# Mutating a nanobody against a DGC domain protein

The target was a DGC domain protein from Syntrophoarchaeum.

Target sequence: MRALSETVIRYRVADIPMTTDKLVIEGVRGGRRKPICLFPCSGFNIPGEAARRASAIISEEIFPDISETLGIVELTRAFIDGNTPSFRKKLGKQKVITVDGCSYQCAREFITRFLRIEPEREIVIGLGGNREEEASKLTRTRKEDIDRAVLLIKECIEEIYPKSG

Starting nanobody, numbered sequentially rather than by an antibody scheme: EVQLQASGGGLVQAGGSLRLSCAASRSISSFLRMGWYRQAPGKQRELVASIYSDGTTRYPDSVKGRFAISRDNAENTVYLQMNSLKPEDTAVYYCNTYDNVRNEFWGQGTQVTVSS

Modelled complex:
Amino acid sequence: MRALSETVIRYRVADIPMTTDKLVIEGVRGGRRKPICLFPCSGFNIPGEAARRASAIISEEIFPDISETLGIVELTRAFIDGNTPSFRKKLGKQKVITVDGCSYQCAREFITRFLRIEPEREIVIGLGGNREEEASKLTRTRKEDIDRAVLLIKECIEEIYPKSG
Amino acid sequence: EVQLQASGGGLVQAGGSLRLSCAASRSISSFLRMGWYRQAPGKQRELVASIYSDGTTRYPDSVKGRFAISRDNAENTVYLQMNSLKPEDTAVYYCNTYDNVRNEFWGQGTQVTVSS
């Protein structure tokens, strides 16, 4: 009796042309090292999304000259490519700020336990106020949640890297 | 379009206390965050306290435990209670808020002088 065939969708990675040797993580290989690295949470809940989006706003718009954002995806790519030691060395020369959404502090745990780096600052964004029903919602992130996170990170950077004026 | 007026500065002996006030031209309940900064002569401006609409407060280590920020929505005023003052606290103190994360509004400074 023959086994039942099933419909399978495969992505044969070896058949997909890899037109580049490796993806170069921006800010790791592409220029001057920034003194500050933001390492945000990768969670999908409201404070996790706020952490990620706020970190991007900080490094791209508010403090582009002194900060950059790298996260779990960049670390995972480095690990897959055998580049974890280089990634660790880079972060070891920066002032790392972990930007977590909640008190589990997964970003901090990666930085301290996996990479063995002491962060300069640890930020937990949280929900901002009493929004107990929204902790697990994936689509309810508001502009105010992101703006609050931006201001928290901005204040932290100003304490670490004073600017004139 | 936001106007902030800081007041309450003055001369005080070391170990003393002052309370600064920052009155806003609009309801402070609409502000996401208000903060106090200080600048001593020849030094960079530094944060000394911030308060968010959800009640979250932040302080640098240099003032933690000595300074307390609070808000009174009915009076449209944010306060900075400064206790155990030291000569190092001598500075011009400014309050600020944001229209959005890119637009800051600043009050006029109020001088605080702590004598030894």
């Amino acid at each position: 009796m023959r086994a039942l065939s099933e419909t399978v969708i495969r992505y044969r990675v070896a058949d997909i042309p890899m037109t580049t040797d490796k993806l170069v993580i921006e800010g790791v290989r592409g220029g001057r090292r920034k003194p500050i690295c933001l390492f945000p949470c990768s969670g999908f809940n409201i404070p996790g999304e706020a952490a990620r989006r706020a970190s991007a706003i900080i490094s791209e718009e508010i403090f582009p000259d002194i900060s950059e954002t790298l996260g779990i995806v960049e670390l995972t790519r480095a690990f897959i490519d055998g580049n974890t030691p280089s990634f660790r060395k880079k972060l070891g020369k920066q002032k790392v700020i972990t930007v977590d959404g909640c008190s589990y502090q997964c970003a901090r745990e990666f930085i301290t336990r996996f990479l063995r780096i002491e962060p300069e600052r640890e930020i937990v964004i949280g929900l901002g106020g009493n929004r107990e029903e929204e902790a697990s919602k994936l689509t309810r992130t508001r502009k105010e949640d992101i703006d609050r996170a931006v201001l928290l990170i901005k204040e932290c950077i100003e304490e670490i890297y004073p600017k004139s004026g | 379009e936001v106007q902030l007026q800081a007041s309450g500065g003055g001369l005080v002996q070391a170990g003393g206390s002052l309370r600064l006030s920052c009155a806003a031209s609009r309801s402070i309940s609409s502000f996401l965050r208000m903060g106090w900064y200080r600048q001593a002569p020849g030094k960079q401006r530094e944060l000394v306290a911030s308060i968010y609409s959800d009640g979250t407060t932040r302080y640098p280590d240099s003032v933690k435990g000595r300074f307390a920020i609070s808000r009174d929505n009915a009076e449209n005023t944010v306060y900075l209670q400064m206790n155990s003052l030291k000569p190092e606290d001598t500075a011009v103190y400014y309050c600020n808020t944001y229209d959005n994360v890119r637009n800051e509004f600043w009050g006029q400074g109020t001088q605080v002088t702590v004598s030894s």

All structures and effects described here were computed, and none was measured by experiment.

## CDR2 and the neighbouring loops

The first candidate carried Y52F. The binder's Tyr52, in CDR2, lay against target Leu151 and Leu152 and hydrogen-bonded to Glu155 and the Leu151 backbone. In silico, Y52F raised affinity for the target. Phe52 gave up both hydrogen bonds but kept the leucines and added packing against Arg148, suggesting that this stretch of helix valued the nonpolar ring more than the hydroxyl. The candidate became the template, the best design so far and the basis for further mutations.

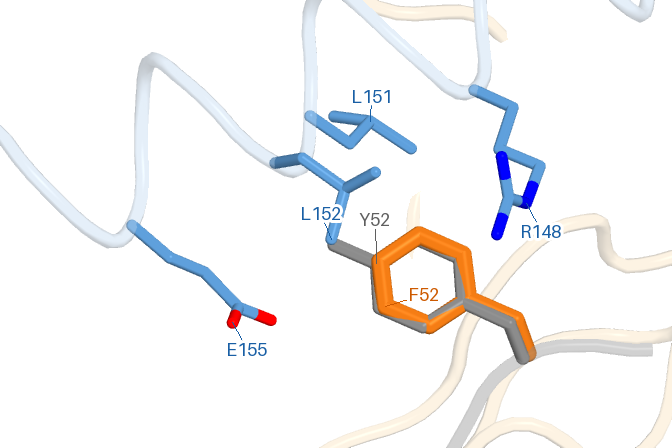
Y52F beside Arg148, Leu151, Leu152 and Glu155, with the old side chain gray, the new one orange and target residues blue. Throughout, dashed lines are the polar contacts of just the one model drawn; a bond that most other predictions lack is treated as absent in the text.

Next came R33L+Y98N+R102G. Arg33 in CDR1 formed a salt bridge with target Glu155, while in CDR3, Tyr98 rested on target Leu151 and Lys154 and Arg102 paired with target Glu61. Introducing these mutations sharply decreased predicted affinity, and no reliable complex emerged. Removing two salt bridges was a plausible cause, but the three effects could not be separated.

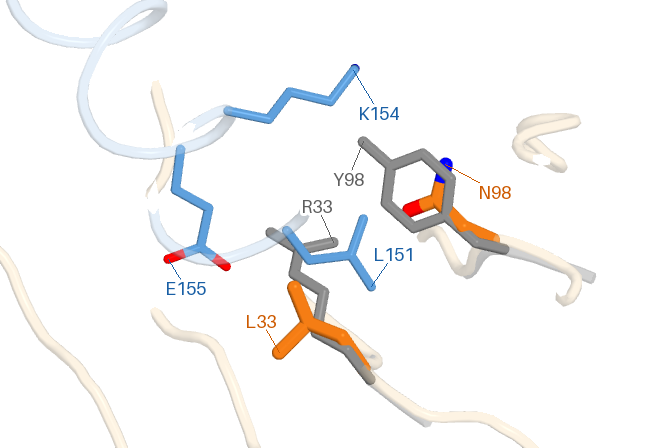
Y98N and R33L, overlaid on the template's pose, near target Leu151, Lys154 and Glu155.

T56Q lengthened a CDR2 residue that only grazed target Arg148. This variant's affinity was estimated to be lower than the template's. Gln56 brushed target Val124, Ile125, Arg148 and Leu152 without gripping any, while the binder's Glu104 lost a salt bridge to target Lys154 and two packing contacts disappeared elsewhere. The extra reach apparently did not repay those losses.

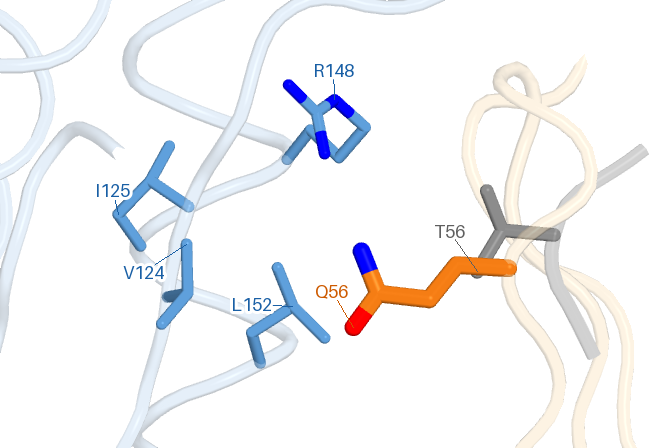
T56Q with target Val124, Ile125, Arg148 and Leu152.

S50R replaced a small CDR2 residue that hydrogen-bonded to target Glu155. The predicted outcome was a large loss of binding, with no dependable pose. Although arginine complements glutamate in charge, it was probably too long for a site where serine already reached its partner.

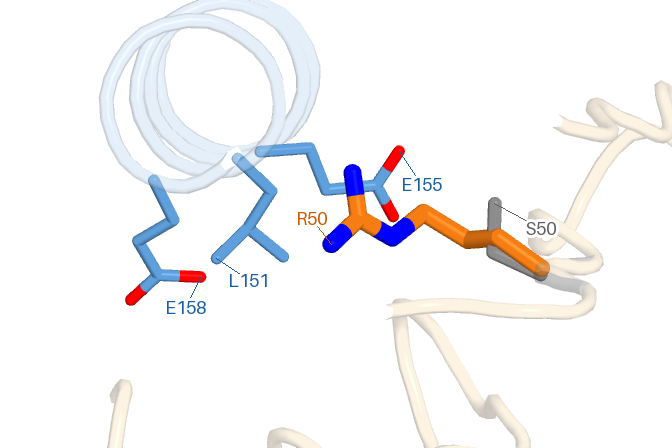
S50R, overlaid on the template's pose, near target Leu151, Glu155 and Glu158.

T56W+R102N altered the binder's light touch on target Arg148 and its salt bridge to target Glu61, respectively. In silico, the pair lowered affinity steeply, and the binder could not be placed with confidence. Tryptophan's bulk, the change at 102 or both may have been responsible.

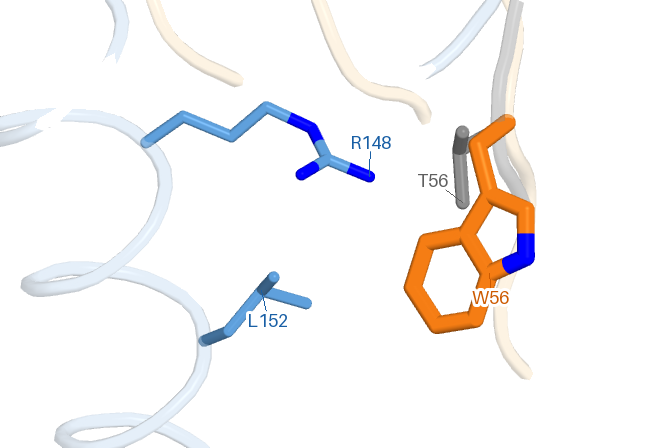
T56W, overlaid on the template's pose, near target Arg148 and Leu152.

In T56E+R58M+N100Y, Thr56 was again replaced, along with CDR2's Arg58, which bridged to target Glu155 and Glu159, and CDR3's Asn100, which had no stable contact. Introducing the three greatly decreased modelled affinity and left the pose uncertain. Exchanging a positive charge for methionine while adding a negative one nearby probably suited the acidic end of the target helix poorly.

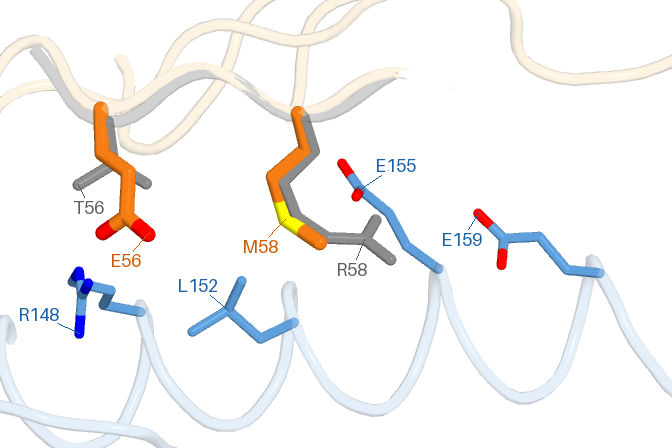
R58M and T56E, overlaid on the template's pose, near target Arg148, Leu152, Glu155 and Glu159.

T56Q+Y98N combined two mutations seen before, at the threonine skimming target Arg148 and the tyrosine lying on target Leu151 and Lys154. Affinity was estimated to be far higher than the template's, and this candidate took its place. Gln56 now hydrogen-bonded to the backbone of target Val124 and Ile125 and packed against Leu152. Asn98 kept the Leu151 contact, although the binder's Arg102 lost its salt bridge.

Since T56Q alone had been unfavorable, Y98N made the difference in this pairing. Perhaps the smaller residue let the binder settle where the glutamine amide could reach the target backbone. Y98N was never tried alone.

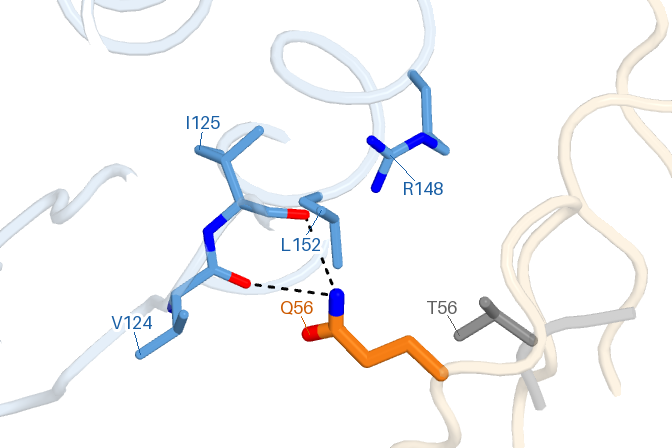
T56Q with target Val124, Ile125, Arg148 and Leu152.

## Around the target's Glu155 and Glu159

S53Q+R58L+N98F changed Ser53, a CDR2 residue in faint contact with target Arg148, and Asn98, which lay on target Leu151. It also replaced Arg58, which bridged both glutamates, touched target Cys156 and sat near the like-charged target Arg121. The predicted outcome was a severe loss of binding, without a credible complex. Leucine could not form the salt bridges, and phenylalanine restored bulk at 98, so either could have contributed.

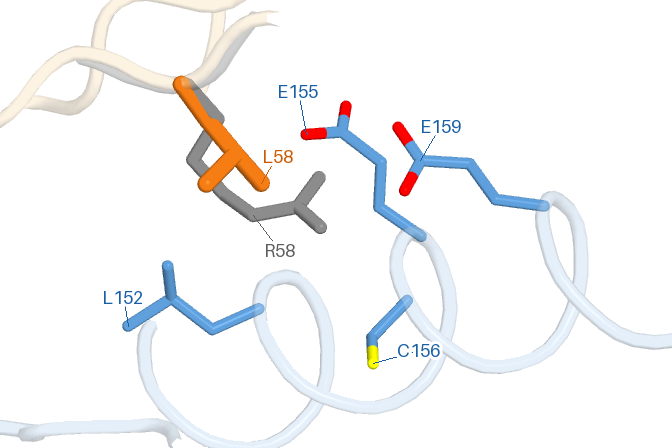
R58L, overlaid on the template's pose, near target Leu152, Glu155, Cys156 and Glu159.

Q56Y+R58Y+V101R replaced the backbone-binding Gln56, the doubly bridged Arg58 and CDR3's Val101, which nestled against target Asp147 and Val150. In silico, the set lowered affinity drastically, and no trustworthy pose was found. Three established contacts were disturbed together, so none could be singled out.

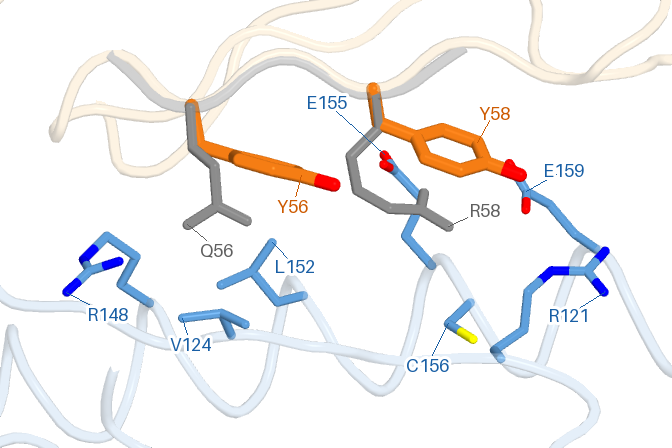
R58Y and Q56Y, overlaid on the template's pose, near target Arg121, Val124, Leu152, Glu155 and Glu159.

S50F+N100V removed the serine bonded to target Glu155 and an asparagine that by now grazed target Asp147 and Leu151. Introducing the pair strongly decreased predicted affinity and left the binder's placement unresolved. As with S50R, crowding at position 50 was a likely explanation, though N100V may have played a part.

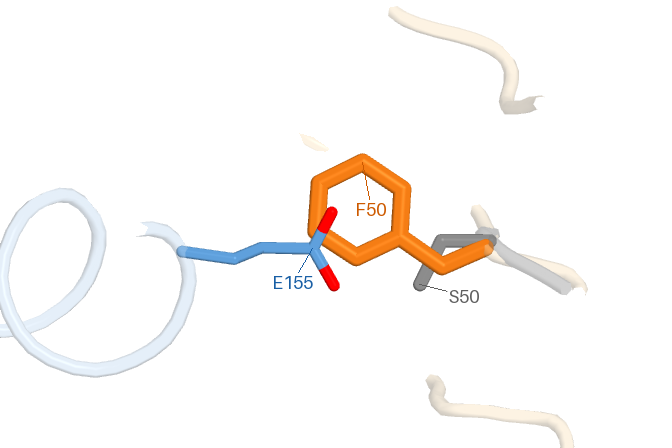
S50F, overlaid on the template's pose, near target Glu155.

R33Y+R58Y exchanged both arginines that paired with target Glu155, the latter also with Glu159. This variant's affinity was estimated to be far below the template's, with no convincing pose. Tyrosine can donate a hydrogen bond but carries no positive charge, which probably left the two glutamates poorly matched.

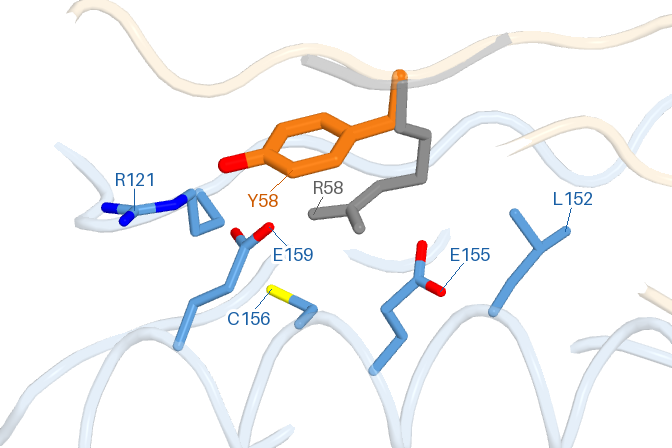
R58Y, overlaid on the template's pose, near target Arg121, Leu152, Glu155, Cys156 and Glu159.

## Around the target's Arg148 and its N-terminal region

R33Y+F52Y+D54A involved Arg33's bridge to target Glu155, Phe52's packing along the same helix, and the salt bridge from CDR2's Asp54 to target Arg148. The computed outcome was a heavy loss of binding and an unreliable complex. The candidate gave up two charge pairs and reversed the favorable Y52F, and any of these could have mattered.

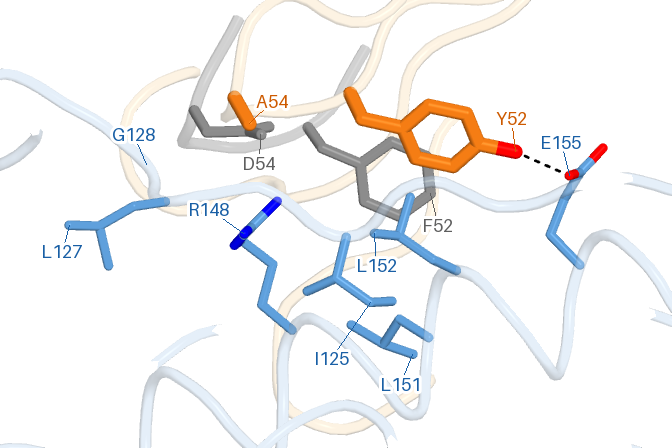
F52Y and D54A with target Ile125, Leu127, Gly128, Arg148, Leu151, Leu152 and Glu155.

L32I+D54N+R102T touched all three CDRs. Leu32 packed against target Asp147 and Leu151, Asp54 paired with target Arg148, and Arg102 no longer had a steady partner. In silico, the combination raised affinity, and it became the template.

Ile32 kept leucine's contacts. Asn54 lost the salt bridge but still lay against Arg148, and it hydrogen-bonded to the target's Ile125 backbone, which Gln56 released. Thr102 met target Asp15, and the binder's Val101 and framework Gln44 gained contacts with target Tyr11 and Lys163, respectively. The broader footprint may explain the gain, though no single mutation could be credited.

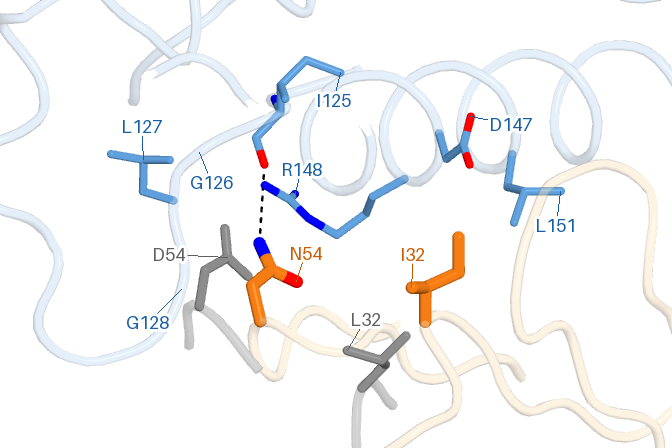
D54N and L32I with target Ile125, Gly126, Leu127, Gly128, Asp147, Arg148 and Leu151.

S50N+N54D changed the binder's hydrogen-bond partners for target Glu155 and the Ile125 backbone. Introducing the pair cut predicted affinity sharply, and no dependable pose remained. Earlier templates had accommodated Asp54, so suspicion fell more on enlarging Ser50, although this was not isolated.

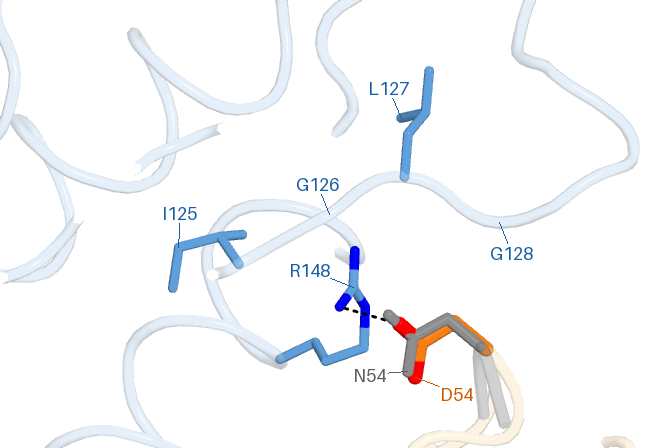
N54D with target Ile125, Gly126, Leu127, Gly128 and Arg148.

T102N replaced the CDR3 threonine resting on target Asp15. The variant's affinity was estimated to be much lower than the template's. Asn102 found no lasting partner, and the binder also lost Val101's contact with target Tyr11, Glu104's with target Pro17 and Gln44's hydrogen bond to target Lys163. Threonine may have helped seat CDR3 against the target's N-terminal region, though these contacts only partly explained so large a drop.

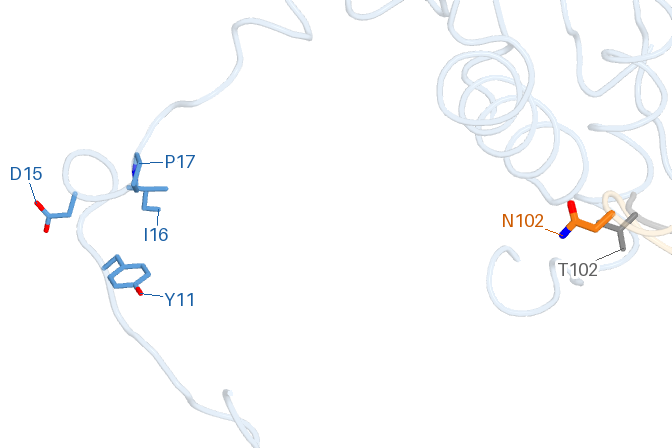
T102N with target Tyr11, Asp15, Ile16 and Pro17.

F52Y+T102E+E104V altered Phe52, which lay on target Arg148, Leu151 and Leu152, and the two CDR3 residues touching target Asp15 and Pro17. The predicted outcome was a major loss of binding, with the pose left in doubt. Glu102 might have been repelled by Asp15, but the restored hydroxyl at 52 and the valine at 104 were also possible causes.

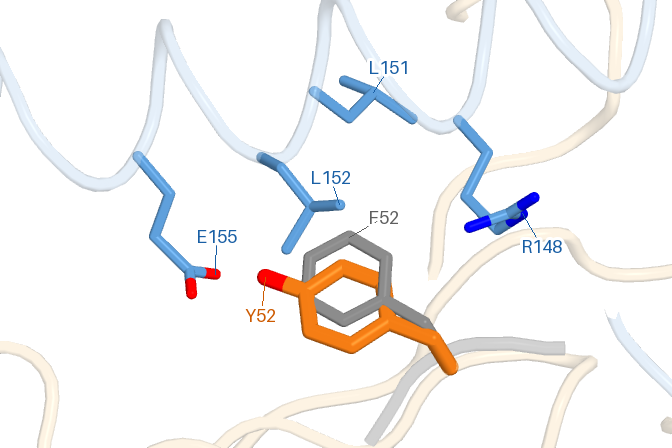
F52Y, overlaid on the template's pose, near target Arg148, Leu151, Leu152 and Glu155.

N54R replaced the asparagine that bonded to the target's Ile125 backbone and packed against Arg148. In silico, it lowered affinity greatly. Arg54 formed salt bridges with target Glu144 and Asp145 and a hydrogen bond to the Leu127 backbone, but it also came close to the positively charged Arg131 and Arg148. The binder's Val101 and Thr102 lost their contacts with target Tyr11 and Asp15. Repulsion and a shifted fit probably outweighed the new bonds.

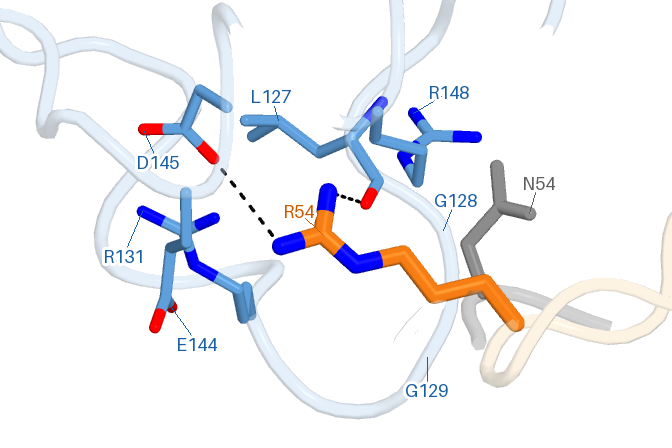
N54R with target Leu127, Gly128, Gly129, Arg131, Glu144, Asp145 and Arg148.

## The interface as a whole

The best design carried L32I+Y52F+D54N+T56Q+Y98N+R102T. It was predicted to bind far better than the starting nanobody, with a confidently modelled interface.

Its sequence: EVQLQASGGGLVQAGGSLRLSCAASRSISSFIRMGWYRQAPGKQRELVASIFSNGQTRYPDSVKGRFAISRDNAENTVYLQMNSLKPEDTAVYYCNTNDNVTNEFWGQGTQVTVSS

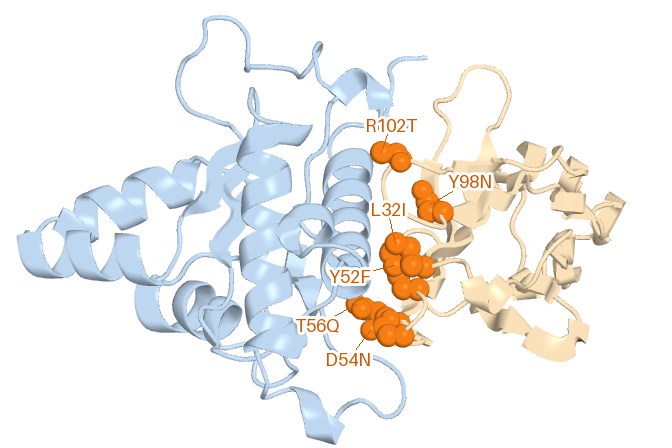
The whole final complex, with the target pale blue, the binder pale orange and side chains that differ from the start as orange spheres.

The predictions favored a binder built around the target helix running from Asp147 to Glu159. Its acidic end, Glu155 and Glu159, was matched by arginines at binder positions 33 and 58 and a small hydrogen-bonding serine at 50. Every candidate that replaced one of these fared far worse, although only Ser50 was changed alone. The nonpolar patch of target Val150, Leu151 and Leu152 suited hydrophobic side chains, namely the binder's Ile32, Phe52 and Val101.

Beside the helix, the predictions favored neutral amides at binder positions 54 and 56 to meet the backbone of target Ile125 and Val124, with Gln56 paying off when accompanied by the smaller Asn98. Threonine was preferred to asparagine at 102, next to target Asp15.

The changes to avoid, by these predictions, were bulk at binder position 50, loss of positive charge opposite the two glutamates, and an arginine at 54 beside the target's own arginines, even when it brought new salt bridges.